# Fitting a nanobody to the helices of a transposase domain

The starting design is a 117-residue nanobody set against a largely helical patch of its target, a transposase putative helix-turn-helix domain-containing protein from Pseudomonadota.

Target sequence: MALVMRRVTLKLYPSATQATEMERVCDLHRALYNAALQERIDAWRLSKTSIGYAAQCKSVTQIRRDDTAYLGLNAQSLQVTLKRLDMAFSHFFRRVKAGETPGFPRYKGRDRFPGWGYM

Starting nanobody: EVQLVESGGGLVQPGRSLTLSCAASGFTVSTSSLGWYRQAPGKQRELVAAILFANPVYADSVKGRFTISRDNAKNSIYLQMNSLRPEDTALYYCAARRILNFDYAYWGQGTQVTVSS

Here is the predicted structure of the unmutated complex.
Amino acid sequence: MALVMRRVTLKLYPSATQATEMERVCDLHRALYNAALQERIDAWRLSKTSIGYAAQCKSVTQIRRDDTAYLGLNAQSLQVTLKRLDMAFSHFFRRVKAGETPGFPRYKGRDRFPGWGYM
Amino acid sequence: EVQLVESGGGLVQPGRSLTLSCAASGFTVSTSSLGWYRQAPGKQRELVAAILFANPVYADSVKGRFTISRDNAKNSIYLQMNSLRPEDTALYYCAARRILNFDYAYWGQGTQVTVSS
């Protein structure tokens, strides 16, 4: 018998306070995603340096220590957000190598960043 | 109010060392993208070294000789410049951009480094 993996999606009904907190957490994750994207772009543009997922994950401990908004967030969830960026770059480079029309990873507005996750 | 104040420049002989300091106020260096830039007369401003997120990057011309560092307790960044060469002569600027706010770059006034015999 083969093991089957499934995605289950459930609708949430948060209170007004819970919704505000979820928006705050989502905004922090989006800011992290965009800052990490900017770091990769700037490192390459300014000095031809390639910064990857492992290096960016080392920064999470420091950011949480130095920014109380991020201290209250789960460290593993922040690493998942950084992994999403890394996957966006991996998909971009794969398409370039395959000769396909690639989409360069883009900064995320609120309408383009649906949430965060855990491992 | 955001302020960046550079210090530590001066006249030195080739092969010597200098340490530049950049004291920040009005924001926290640990949550900022910070860097050192330089501009020689008649040339464009160029990156020397930066701590972008928490990862240092260096211009090829200074790799192995210069080291950028951050001291969160003093809210400062530093540039350790070893084995200085005449081509390192320039006005050195500290610059910052907040990680959580992309709208502004802040610049210091600069500190002069002159390397000559």

Every structure and effect described here comes from a computed prediction of the complex, with nothing measured. Numbering is sequential along each chain, and residues belong to the nanobody unless marked as the target's.

Of the three binding loops, CDR2 supplies most of the interface. Leu52 lies against target Glu39, Asp42 and Ala43, while Phe53 reaches target Leu32, Glu39, Ser59 and Ile63. In CDR1, Ser30 hydrogen-bonds to target Asp66. In CDR3, Arg97 forms a salt bridge with target Asp42, and Phe102 rests on target Asn34 and Gln38. Each step alters the parent, the best design so far.

## The loops along the target's Gln38 helix

Step 1. Is the target predicted to be bound less tightly with tyrosine in place of Leu52, arginine in place of Leu100 and tryptophan in place of Phe102?

Result: No, more tightly. Tyr52 adds a hydrogen bond to target Asp42, which leucine's side chain cannot make. The broader Trp102 trades target Gln38 for target Ala35 and Tyr107. Arg100 leaves target Tyr70 and sits near the like charge of target Arg110. No change can be credited separately, and all three carry forward.

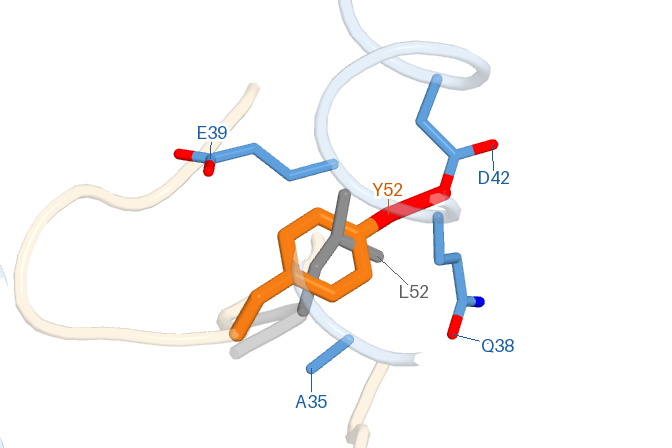
Tyrosine (orange, new) in place of Leu52 (gray, old), with target Gln38, Glu39 and Asp42 (blue). Dashes in these pictures mark polar contacts in a single prediction; the text follows the consensus of the predictions, so the two can differ.

Step 2. Is the predicted effect on affinity of arginine in place of Tyr52 and serine in place of Ala54 enhancing, neutral or detrimental?

Result: Neutral. Arg52 turns the hydrogen bond with target Asp42 into a salt bridge, and Ser54 hydrogen-bonds to target Ser59. One polar arrangement seems to substitute for another, and the parent stays.

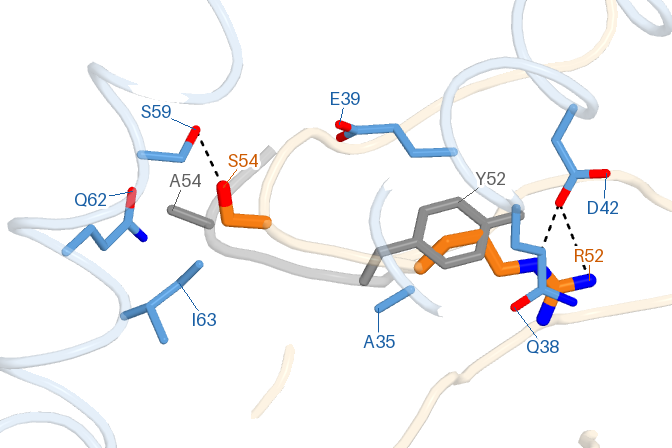
Arginine at 52 and serine at 54, with target Asp42 and Ser59.

Step 3. Which way does predicted affinity move with threonine in place of Ser33 and arginine in place of Trp102?

Result: Downward. In the parent, Ser33 hydrogen-bonds to target Gln38, and Trp102 covers target Asn34, Ala35 and Tyr107. A charge may suit that patch poorly, but the variant cannot be placed reliably and either change could be responsible.

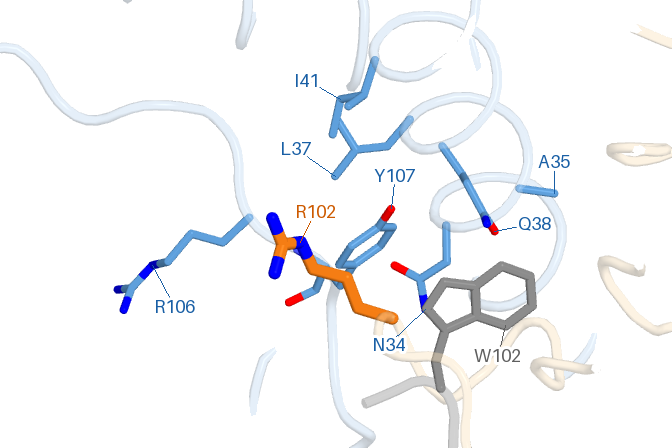
Arginine at 102, overlaid on the parent's pose, with target Asn34, Arg106 and Tyr107.

## CDR1 and CDR2 across the helical face

Step 4. Would threonine in place of Ser30 hurt the nanobody's modelled grip?

Result: No, it should hold steady. A hydrogen bond to target Asp67 gives way to contact with target Asp66, suggesting that the bond is dispensable.

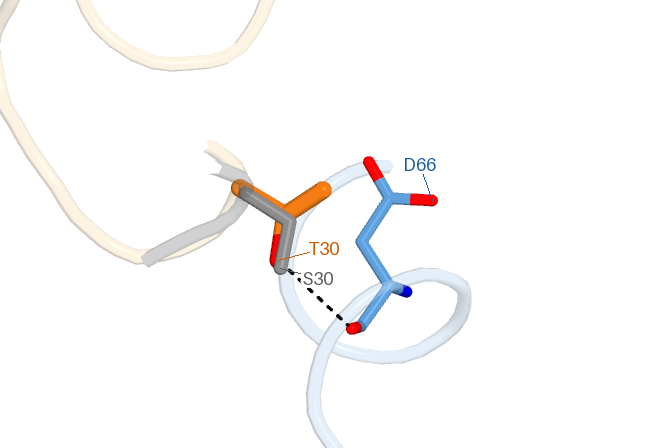
Threonine at 30, with target Asp66.

Step 5. Do tyrosine in place of Phe53, serine in place of Asn55 and leucine in place of Ile99 undermine the parent's predicted binding?

Result: No, the variant keeps pace. The ring at 53 retains target Ala35 and Ile63 but loses target Leu32 and Ala36. Asn55 has little contact to lose, and position 99 shifts from target Asp27, Leu28 and Ala31 to target Tyr70.

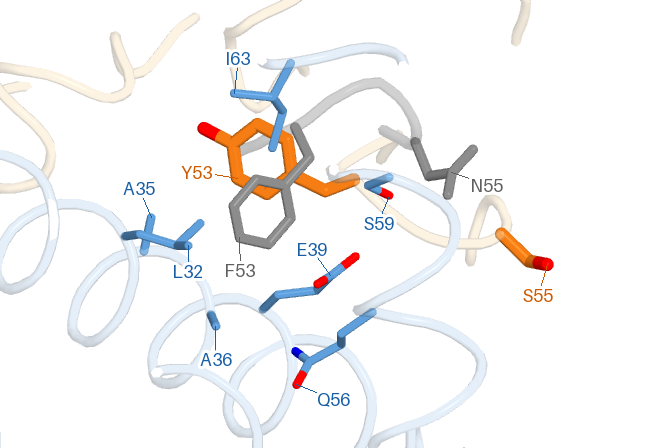
Tyrosine at 53 and serine at 55, with target Ala35, Ser59 and Ile63.

Step 6. Is looser binding expected with arginine in place of Tyr52 and phenylalanine in place of Arg97?

Result: Yes, far looser, and no dependable structure emerges. Arg52 is tolerated in step 2, so suspicion falls on Phe97 or the combination, although the parent's Arg97 only grazes target Gln38.

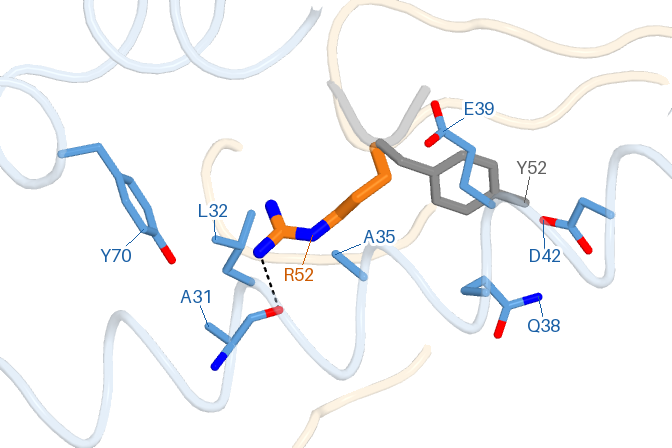
Arginine at 52, with target Gln38, Glu39 and Asp42.

Step 7. Are threonine in place of Tyr52 and methionine in place of Ile99 enhancing, neutral or detrimental for computed affinity?

Result: Neutral. Threonine's hydroxyl preserves the hydrogen bond to target Asp42 without a ring. Met99 keeps nonpolar contact with target Ala31 and adds target Ala35, while a backbone hydrogen bond to target Arg30 disappears.

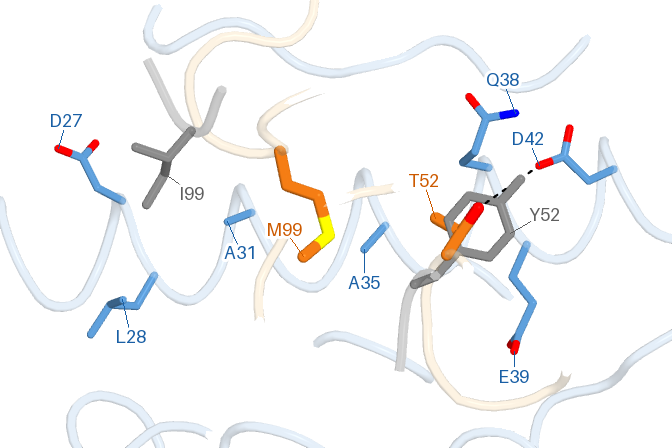
Threonine at 52 and methionine at 99, with target Ala31, Ala35 and Asp42.

Step 8. Where does predicted affinity go with valine in place of Ser33?

Result: Nowhere; it stays put. Valine gives up the hydrogen bond to target Gln38 and leans on the methyl group of target Ala35, apparently an even exchange.

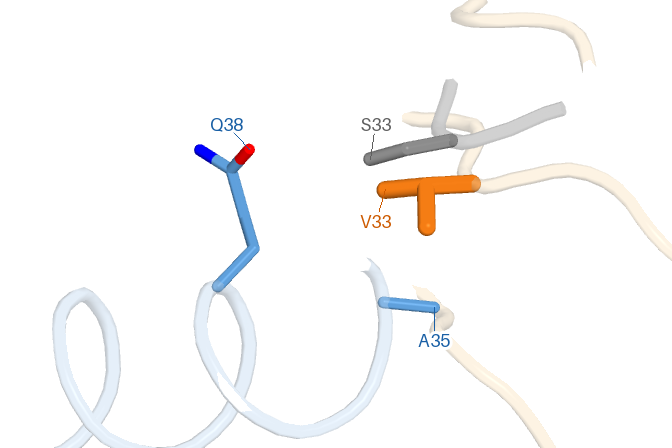
Valine at 33, with target Ala35 and Gln38.

Step 9. Would asparagine in place of Tyr52 weaken the modelled hold on the target?

Result: No, it should be unchanged. Asn52 still touches target Gln38 and Glu39 and hydrogen-bonds to target Asp42. Together with steps 2 and 7, this suggests that partnering the carboxylate matters more than size.

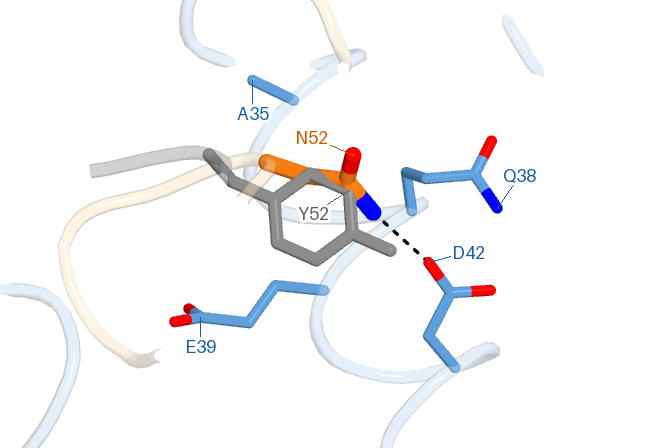
Asparagine at 52, with target Gln38, Glu39 and Asp42.

Step 10. Do lysine in place of Ser30, leucine in place of Tyr52 and valine in place of Phe53 undermine predicted binding?

Result: Yes, they undermine it. The variant's placement is uncertain, so chemistry is the only guide. Leucine offers target Asp42 no side-chain donor, valine lacks the ring that spans target Leu32 and Ile63, and lysine is much longer than the serine beside target Asp67. Any of these could contribute.

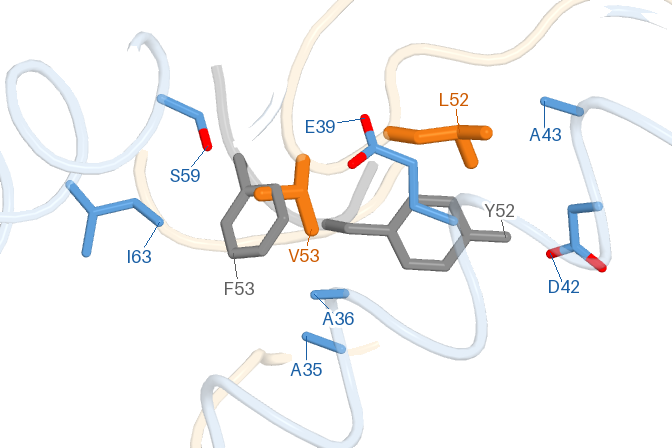
Valine at 53 and leucine at 52, with target Glu39, Asp42 and Ile63.

## CDR3 and the far side of CDR2

Step 11. Is binding predicted to loosen with methionine in place of Leu34, leucine in place of Ile99 and phenylalanine in place of Trp102?

Result: No, it is equally tight. Position 34 stays out of lasting contact, and Leu99 meets target Ala31 and Tyr70. Phe102 keeps tryptophan's partners and adds target Gln38, so a smaller ring appears sufficient.

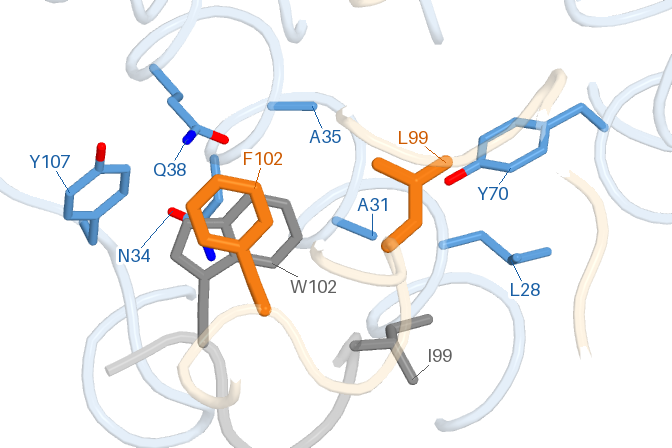
Phenylalanine at 102 and leucine at 99, with target Ala31, Tyr70 and Tyr107.

Step 12. Is leucine in place of each of Ile99, Arg100 and Trp102 enhancing, neutral or detrimental for predicted affinity?

Result: Neutral. Leu99 touches target Ala35, Leu100 meets target Asp27 and Ala31, and Leu102 retains target Asn34 and Tyr107. Removing the positive charge near target Arg110 brings no net gain in this combination.

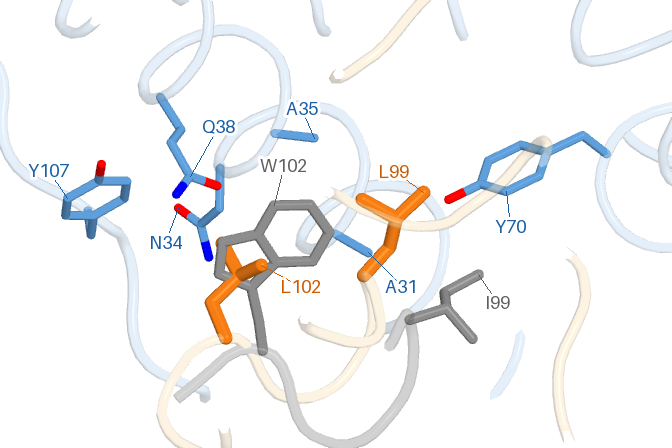
Leucines at 99 and 102, with target Asn34, Ala35 and Tyr107.

Step 13. Would tyrosine in place of Phe53 and threonine in place of Asn55 hurt the computed grip?

Result: No, it should hold steady. Tyr53 covers less of the target but keeps target Ser59 and Ile63, and Thr55 finds no lasting partner. As in step 5, a ring against target Ile63 may be enough.

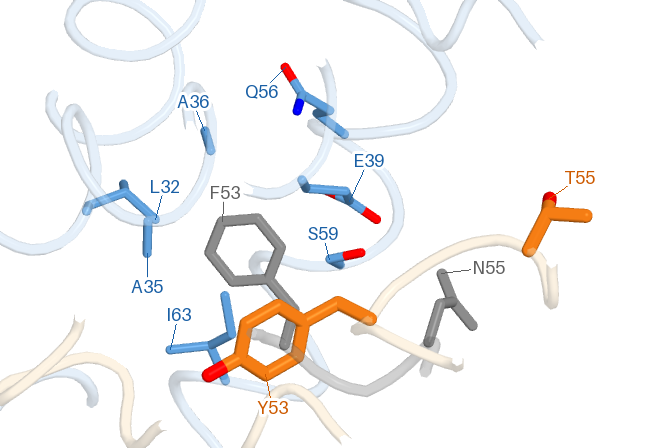
Tyrosine at 53 and threonine at 55, with target Ser59 and Ile63.

Step 14. Does glutamine in place of Trp102 erode the parent's predicted binding?

Result: No, it keeps pace. Glutamine holds on to target Asn34 and Ala35 but loses target Tyr107, while framework Asn72 gains a hydrogen bond to target Asp66. Position 102 does not seem to need an aromatic ring.

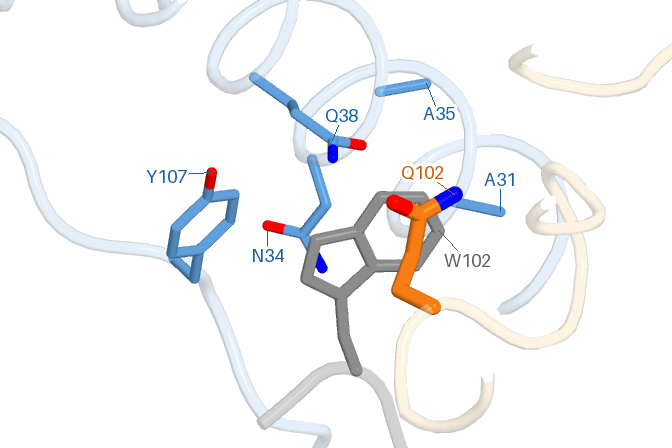
Glutamine at 102, with target Asn34, Ala35 and Tyr107.

Step 15. Is the target expected to be held less tightly with phenylalanine in place of Asn55, lysine in place of Val57 and glutamine in place of Arg100?

Result: Yes, less tightly. In the parent, Asn55 skims target Glu39 and Ser59, and Val57 brushes target Glu39, Asp42, Ala43 and Leu46. Larger side chains may crowd this edge, despite the acids available to lysine. Without a trustworthy structure, neither that idea nor the role of Gln100 can be checked.

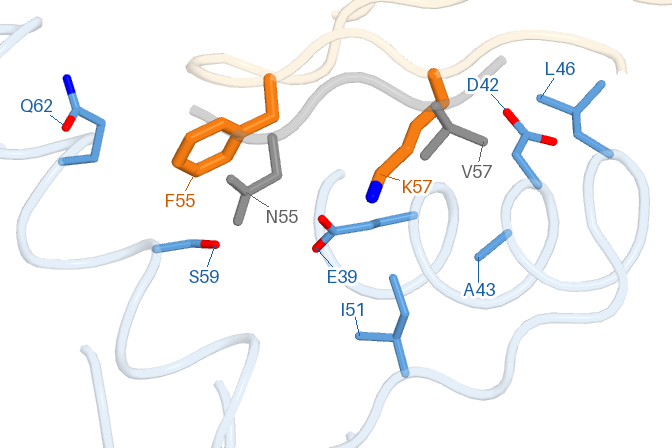
Lysine at 57 and phenylalanine at 55, with target Glu39, Asp42 and Ser59.

Step 16. Is binding predicted to be less tight with valine in place of Ser33 and leucine in place of Ile99?

Result: No, far tighter, and this becomes the parent. Val33 makes no lasting contact, giving up serine's bond to target Gln38. Leu99 now bridges target Ala31, Ile63 and Tyr70, a nonpolar cluster suited to leucine. Ser30 gains a hydrogen bond to target Asp66, and backbone hydrogen bonds link Tyr52 to target Ser59 and Phe53 to target Gln62, although Phe53 sheds some packing.

Val33 alone is neutral, as are the earlier combinations containing Leu99. The pair may let the loops settle differently, but Leu99 is never tried alone, so its share is unknown.

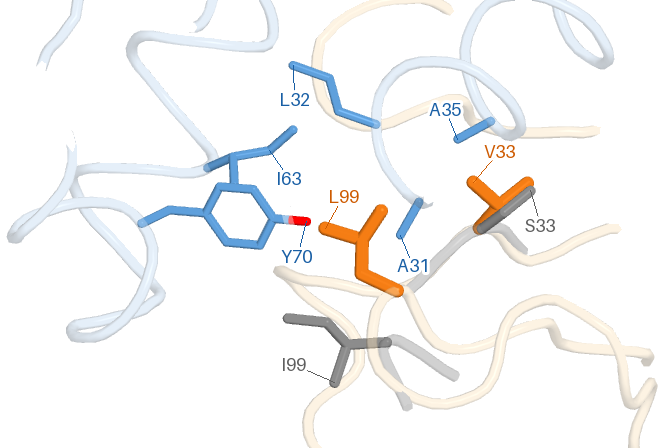
Leucine at 99 and valine at 33, with target Ala31, Ile63 and Tyr70.

## Loop positions behind the contact surface

Step 17. Is aspartate in place of Asn101 enhancing, neutral or detrimental for modelled affinity?

Result: Strongly detrimental. Neither side chain has a steady target partner, yet Ser30 and Thr31 lose interactions with target Asp66, and Tyr52 loses its backbone bond to target Ser59. The added negative charge may disturb CDR3 and shift the whole nanobody.

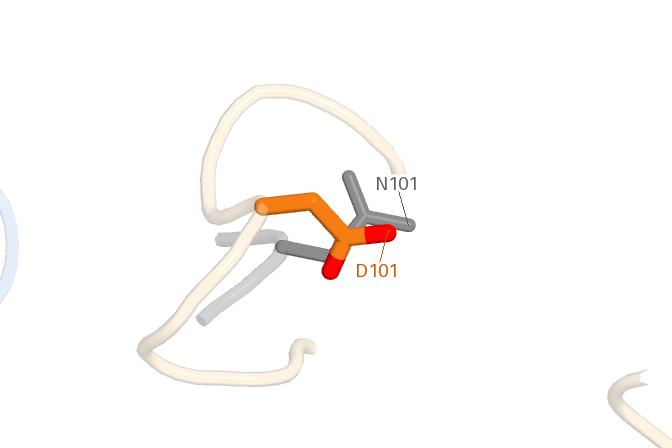
Aspartate in place of Asn101, with no target residue close enough to draw.

Step 18. Which direction does predicted affinity take with threonine in place of Pro56?

Result: Upward, and the change carries forward. The contacts do not explain it: neither residue steadily touches the target, and Phe53 loses its backbone bond to target Gln62. Removing proline's rigid ring might let CDR2 relax.

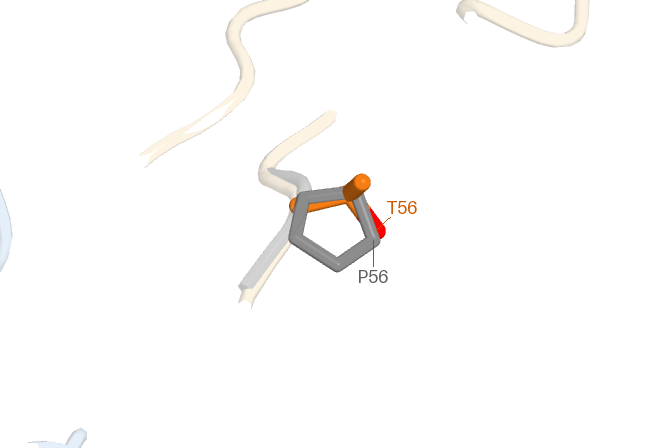
Threonine in place of Pro56, with no target residue close enough to draw.

Step 19. Would glycine in place of Arg97 hurt the predicted grip?

Result: Yes, it would weaken it greatly, so the parent stays. Arg97 only brushes target Gln38, but without it Ser30 loses hydrogen bonds to target Gln62 and Asp66, and Tyr52 its bond to target Gln38. New contacts from Asn55 and Trp102 do not compensate. Arginine may brace the loops in a way flexible glycine cannot.

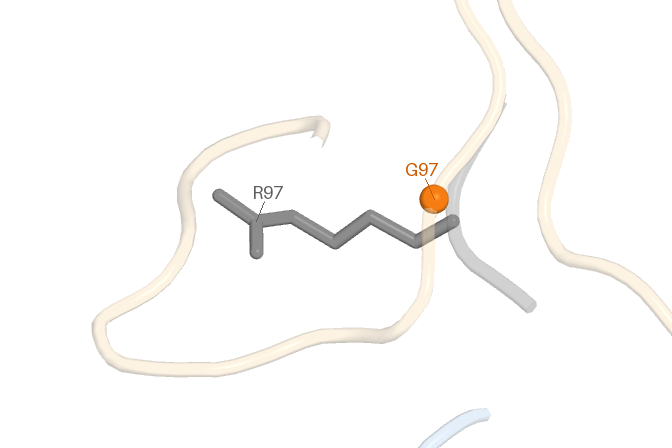
Glycine in place of Arg97, with no target residue close enough to draw.

## The whole interface

The best design comes from step 18 and is predicted to bind far better than the start, with a confidently modelled interface. It carries Val33, Tyr52, Thr56, Leu99, Arg100 and Trp102.

Final nanobody: EVQLVESGGGLVQPGRSLTLSCAASGFTVSTSVLGWYRQAPGKQRELVAAIYFANTVYADSVKGRFTISRDNAKNSIYLQMNSLRPEDTALYYCAARRLRNWDYAYWGQGTQVTVSS

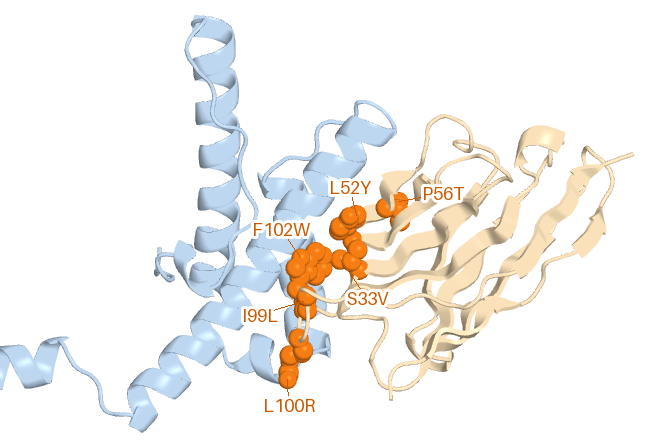
The final complex, with the target pale blue, the nanobody pale orange and side chains that differ from the start as orange spheres.

The predictions favor a hydrogen-bond donor at 52 facing target Asp42, an aromatic ring at 53 against target Ile63, and leucine at 99 among target Ala31, Ile63 and Tyr70, accompanied by valine at 33. Position 102 accepts varied uncharged side chains beside target Asn34, and threonine is preferred to proline at 56. Polar contacts surround this core in the final model: Ser30 hydrogen-bonds to target Asp66, while salt bridges join Arg100 to target Asp67 and Asp103 to target Arg30.

The predictions also favor keeping Arg97 and Asn101, however little they touch the target. More tentatively, because the changes come in groups, they argue against arginine at 102, bulky residues at 55 and 57, and removing both the donor at 52 and the ring at 53.